The starting design is a nanobody against a UspA domain protein from Spirochaetales. Structures and binding outcomes here are all predictions, with no affinity measurements behind them.

Target sequence: MCPFSHILLLLDCSLVDHAIIPKIIDMSRCGNGRVTLAHVVHSHTIDQDRALKAKADRFLDPVLKQFRDAGINAEKLLLSGEPEKELVKEIGEGDYDLVAMATHGHKTFSDILFGSVSDYLKHETDVPLLMVRGK

Starting nanobody: EVQLQESGGGLVQAGGSLRLSCAASGRTDNNLFLGWFRQAPGKEREFVAEILTLFGTKYYADSVKGRFTISRDNAKNTVYLQMNSLKPEDTAVYYCAASENASNDYDYWGQGTQVTVSS

A model of the two together, with the target as the first chain:
């Protein structure tokens, strides 16, 4: 039996993600859990939004295949908007029992986003947060 | 910073082949997307091909699918574009590009190499 039923895996869609992807795969090998691979694009125009979503899909599709090849029920979720607002909304509206993300370990946007997500989880839910430091 | 230098452009007859190279130097460890773009005179720059370094997956514009092949030599920090069955409409300046993530447009660009395909 999986330790978690539905994991929200927040992906930066950068090399830092390789620090966390195999760990979530290992956690989920039990076969009866779900993983949602999430990324938020932040764009200023409709054309930029489409281009960034297409680029993110090119990253997410191989990751999704990796999870599915391991027998894991996984789906991707590509959101548009302010990353912290969109992710907080998704965490609150979904049925997730773990939120997972990697950080760069220095002052980057993903490290700022981690602060916002952890504040939300601390004040509003019992959902645990798994953080893995990337390089 | 990442610096990109293209080479291998030139003049070739229609139906011919050409191989472009892009040497990357500087802080290349973080490059996730490596790609080729082209720009014909009076036209917007257009996507040609890309390779994701983490997964090795390759993507091509429909106009070049089956004729062009992108590849990478990790040891030399070099990306290649093999162009076969060239057509006059492939005439353009070809640019190598690199990006560290999917969240932004390509951040680093070479100066370009001219490819001219004569009929």

Numbering runs sequentially along each chain, not by an antibody scheme. The nanobody sits against the target helix bearing Lys55, Arg58 and Phe59, and the nearby stretch from Cys13 to Leu15. CDR1 and CDR2 supply mostly hydrophobic contacts, and binder Glu50 forms a salt bridge with target Arg58. CDR3 hydrogen-bonds to target Lys55, His39 and the Cys13 backbone. The starting design is the first lead, and each variant is built on and compared with the current lead.

## Variant 1

Phe33→Tyr in CDR1 comes with Tyr106→Phe in CDR3. Phe33 rests against target Lys55, which Tyr106 only grazes. The variant is predicted to bind much worse, with no reliable pose. The added hydroxyl at 33 may be hard to accommodate, but either change could be responsible.

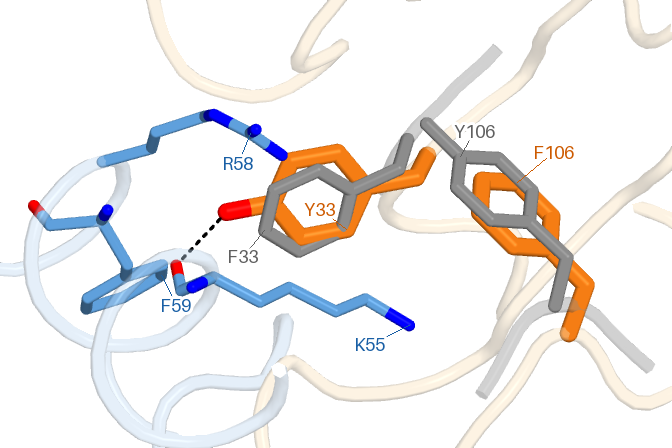
Phe33→Tyr and Tyr106→Phe near target Lys55, Arg58 and Phe59, with old side chains gray, new ones orange and target residues blue. Here and below, any dashes link polar atoms that lie close in one sampled model; the text follows the consensus of the predictions, so the two can differ.

## Variant 2

Phe33→Leu replaces the ring against target Lys55, while Leu54→Ile alters a CDR2 contact with target Leu15 and Phe59. Predicted binding is far worse, and the placement becomes uncertain. Both changes remain hydrophobic, so side-chain shape may matter at one or both sites.

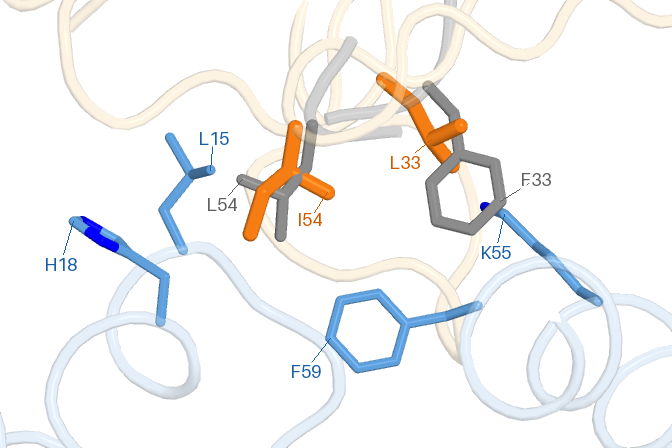
Leu54→Ile and Phe33→Leu with target Leu15, His18, Lys55 and Phe59.

## Variant 3

Ser103→Lys changes a CDR3 residue that hydrogen-bonds to target His39. This variant is predicted to bind better and becomes the current lead. Lysine lies against His39 and forms a salt bridge with target Asp12, so its longer reach plausibly helps.

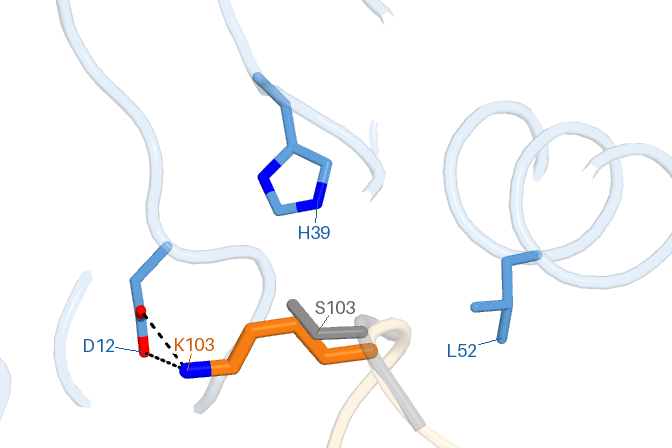
Ser103→Lys beside target Asp12, His39 and Leu52.

## Variant 4

Phe33→Trp enlarges the ring on target Lys55, and Leu52→Met replaces a CDR2 contact with target Phe59. The pair is predicted to bind much worse and yields no dependable complex. Tryptophan could be too bulky, or methionine could support the loop poorly.

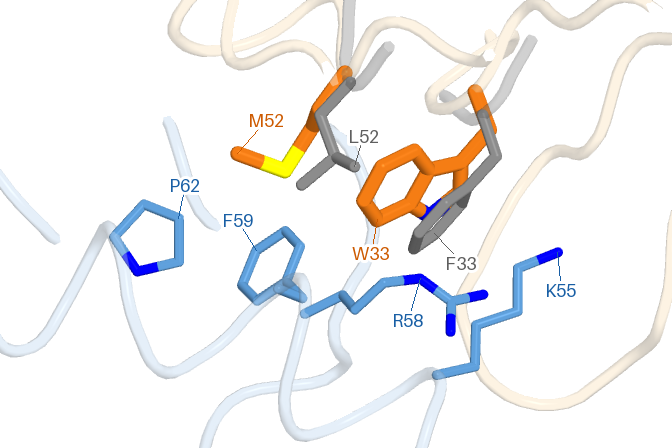
Phe33→Trp and Leu52→Met near target Lys55, Arg58, Phe59 and Pro62.

## Variant 5

Tyr59→Asn removes a CDR2 ring that leans on target Arg58 and hydrogen-bonds to its backbone. Predicted binding is about the same, so the lead keeps tyrosine. Asparagine still touches Arg58 but lacks the hydrogen bond, which therefore appears dispensable.

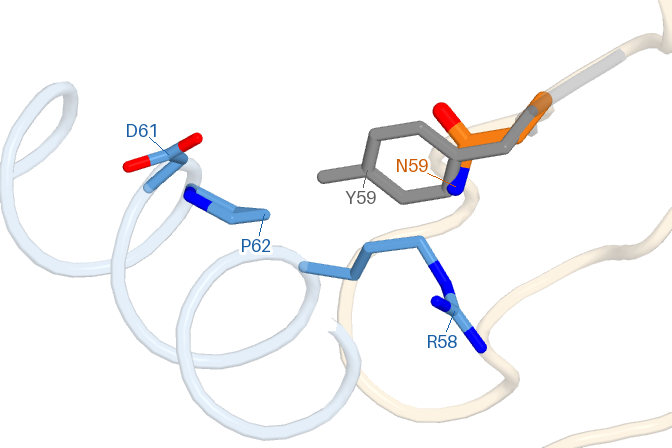
Tyr59→Asn beside target Arg58, Asp61 and Pro62.

## Variant 6

Leu52→Pro changes a binder residue in contact with target Phe59. On its own, this makes predicted binding far worse and leaves the pose unresolved. Proline restricts the backbone and has no amide hydrogen, so it may distort CDR2.

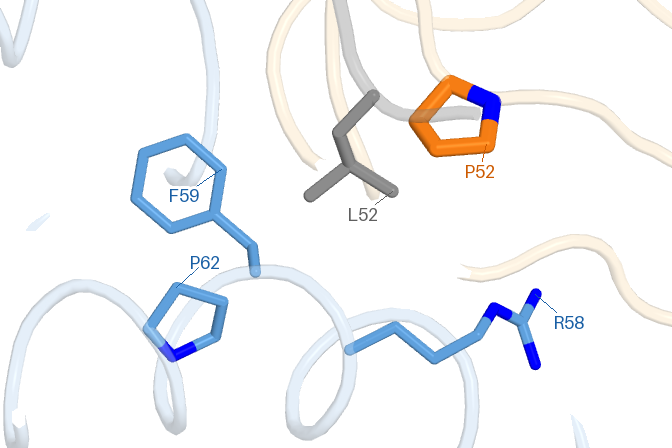
Leu52→Pro near target Arg58, Phe59 and Pro62.

## Variant 7

Tyr59→Trp is paired with Asn101→Ala in CDR3. Tyr59 contacts target Arg58, while Asn101 touches target Ser14 and bonds through its backbone to Lys55. The variant is predicted to bind much worse, without a trustworthy pose. Crowding at 59 or loss of a polar side chain at 101 could explain it.

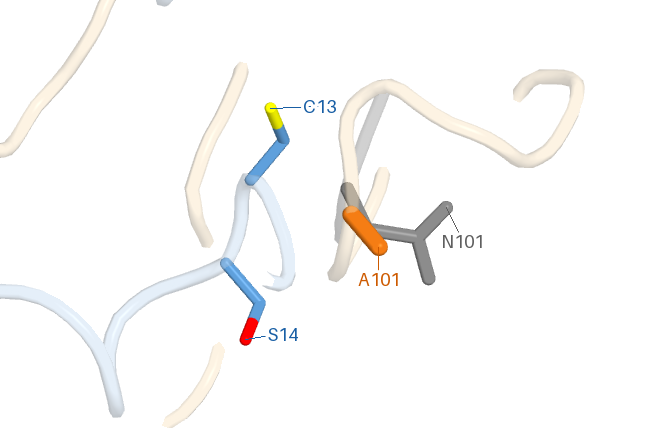
Asn101→Ala beside target Cys13 and Ser14.

## Variant 8

Leu32→Ala shortens a CDR1 side chain touching target Ser14, Leu15 and Phe59. Asn104→Thr changes a CDR3 residue whose backbone bonds to target Lys55. Together they are predicted to bind far better, and both enter the current lead.

Ala32 keeps Ser14 and Leu15 but gives up Phe59, and Thr104 retains the backbone bond. Binder Phe33 now reaches Phe59, Lys103 packs against Asp12, and Tyr106 against Lys55. Binder Leu52 and Leu54 ease away from Phe59 and Leu15 respectively, and Glu50 loses its packing on Arg58. The smaller residue at 32 may let the loops settle differently, though threonine could also deserve credit.

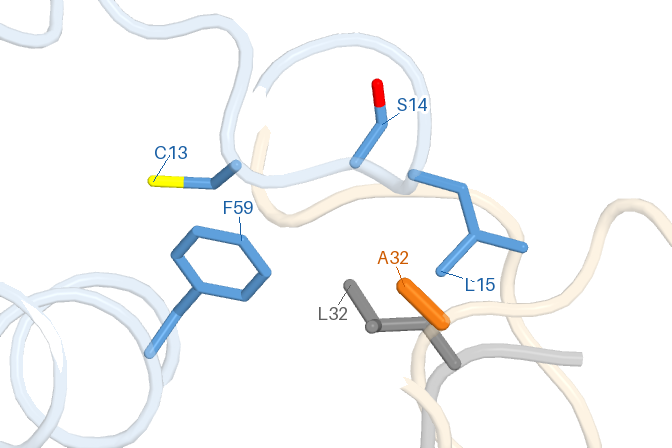
Leu32→Ala with target Cys13, Ser14, Leu15 and Phe59.

## Variant 9

Phe33→Met comes with Leu52→Phe. Phe33 now contacts target Lys55 and Phe59, while binder Leu52 only skims Arg58, Phe59 and Pro62. Predicted binding is much worse, and no convincing pose emerges. Losing the ring at 33 or adding bulk at 52 may disturb the packing around target Phe59.

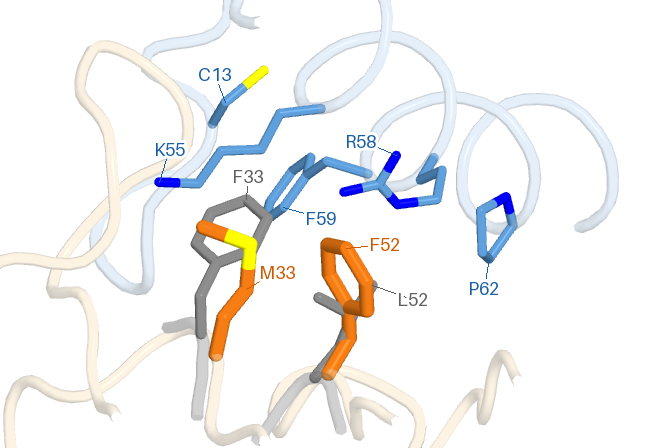
Leu52→Phe and Phe33→Met near target Cys13, Lys55, Arg58, Phe59 and Pro62.

## Variant 10

Phe55→Val trims the CDR2 ring covering target Phe59, Pro62 and Val63. Lys103→Asp reverses the charge of a residue that touches target His39 and pairs with Asp12. Predicted binding is essentially unchanged, and neither change is kept.

Valine holds only Pro62. Aspartate hydrogen-bonds to His39 but sits near the like-charged Asp12. Binder Ala32 and Leu52 pick up Phe59 and Leu54 regains Leu15, while Tyr106 loses its packing on Lys55. These shifts may compensate, and the salt bridge seems optional.

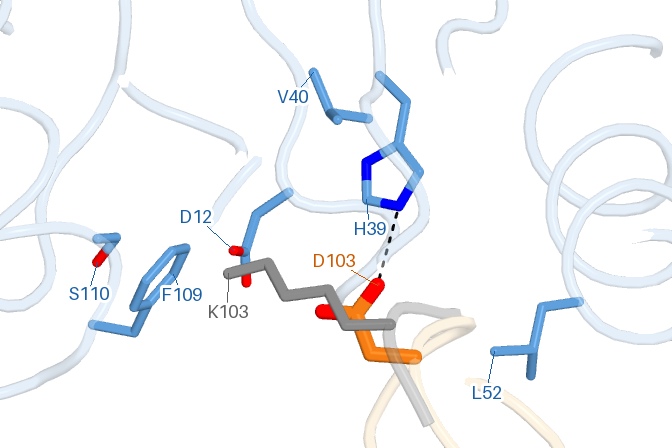
Lys103→Asp with target Asp12, His39, Leu52 and Phe109.

## Variant 11

Asn31→Leu changes a CDR1 residue that just brushes target Leu15. The variant is predicted to bind about as well as the lead, which stays. Leucine is equally peripheral, probably too distant to bury much surface. Binder Leu54 gains packing on Leu15 as Tyr106 loses it on Lys55.

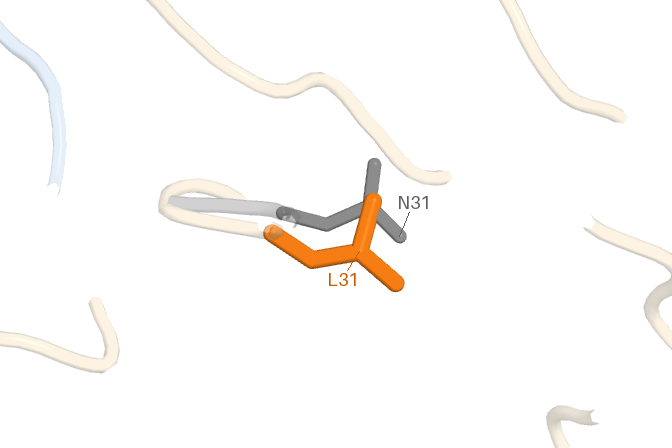
Asn31→Leu, with no target residue close enough to be drawn.

## Variant 12

Asn101→Ser and Asp105→Glu both lie in CDR3. Asn101 touches target Ser14 and bonds through its backbone to Lys55, while Asp105 grazes target Leu52 and Lys55. The pair is predicted to bind better and is carried into the current lead. Serine preserves the same interactions, and glutamate adds only faint contact with target Gln48 and Ala51. The contacts do not clearly explain the gain.

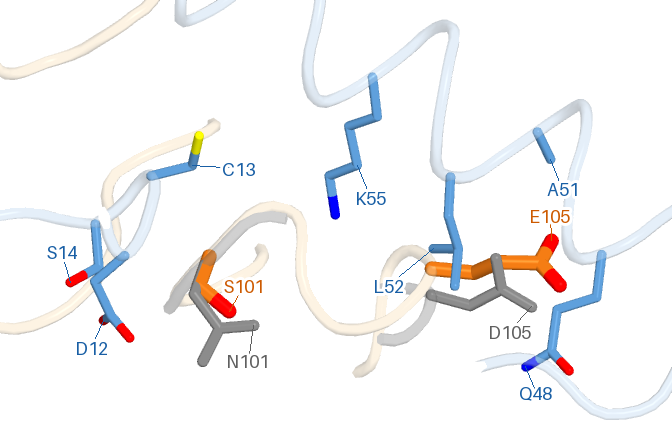
Asn101→Ser and Asp105→Glu near target Ser14, Gln48, Ala51, Leu52 and Lys55.

## Variant 13

Ser101→Asn restores the earlier residue beside target Ser14 and Lys55. Lys103→Asp replaces a side chain that now touches target Phe109 as well as pairing with Asp12. Predicted binding holds level, so the lead is unchanged.

Asn101 keeps serine's contacts, and Asp103 again bonds to His39 near Asp12. Binder Leu52 and Leu54 regain Phe59 and Leu15, while Phe55 trades Phe59 for Gln66. Position 103 seems to accept either charge, perhaps because each finds a partner.

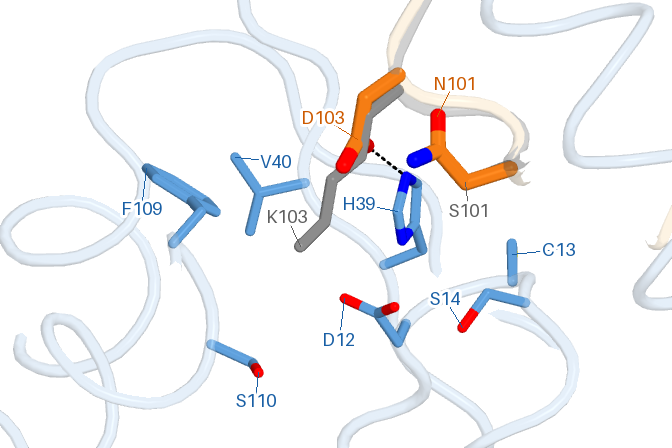
Lys103→Asp and Ser101→Asn with target Asp12, Ser14, His39 and Phe109.

## Variant 14

Leu52→Arg puts a charge where the binder lightly touches target Arg58, Phe59 and Pro62. Ser101→Thr adds a methyl group to the residue contacting target Ser14 and Lys55. This combination is predicted to bind far worse, with no secure placement. Arginine may be repelled by Arg58, or the branched threonine may crowd CDR3.

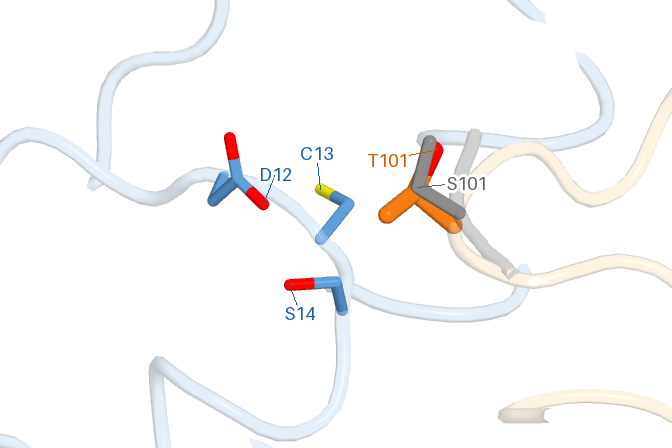
Ser101→Thr, laid onto the earlier design's pose, beside target Asp12, Cys13 and Ser14.

## Variant 15

Glu50→Lys reverses the charge of the salt-bridge partner of target Arg58, and Tyr59→Phe removes the hydroxyl bonded to that arginine's backbone. Predicted binding is much worse, and the pose is unreliable. Because Tyr59→Asn loses the same hydrogen bond harmlessly, repulsion between Lys50 and Arg58 is the likelier cause, though it is not tested alone.

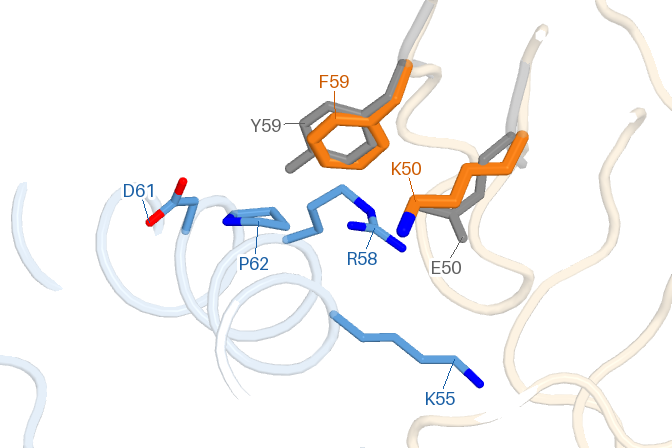
Tyr59→Phe and Glu50→Lys, laid onto the earlier design's pose, near target Lys55, Arg58, Asp61 and Pro62.

## The final design

The best design overall is variant 12, carrying Leu32→Ala, Asn101→Ser, Ser103→Lys, Asn104→Thr and Asp105→Glu. It is predicted to bind far better than the start, with a confidently modelled interface.

Final nanobody: EVQLQESGGGLVQAGGSLRLSCAASGRTDNNAFLGWFRQAPGKEREFVAEILTLFGTKYYADSVKGRFTISRDNAKNTVYLQMNSLKPEDTAVYYCAASESAKTEYDYWGQGTQVTVSS

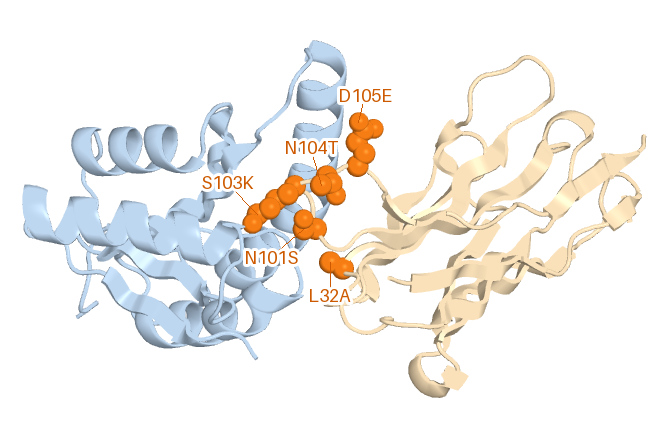
The whole final complex, with the target pale blue, the binder pale orange and side chains that differ from the start as orange spheres.

## What the target wants

The predictions favor surrounding target Lys55 with hydrogen bonds from binder Ser99 and the backbone at 101 and 104, while Ala102 pairs backbone to backbone with target Cys13. They also favor binder Phe33 across Lys55 and Phe59, and an acidic residue at 50 facing Arg58. Binder Phe55 covers the hydrophobic patch of Phe59, Pro62 and Val63, although valine is tolerated in one combination.

The largest predicted gain pairs a small alanine at binder position 32 with threonine at 104. Position 101 accepts serine or asparagine, and the lead pairs serine there with glutamate at 105. Lysine beats serine at 103, yet aspartate also fits in the combinations tried. Position 31 tolerates leucine and 59 asparagine, without benefit.

The predictions argue against proline at binder position 52 and, less directly, a positive charge facing target Arg58. Every variant replacing binder Phe33 or Leu52 is predicted to bind much worse, so both are best kept, although only Leu52→Pro isolates the effect.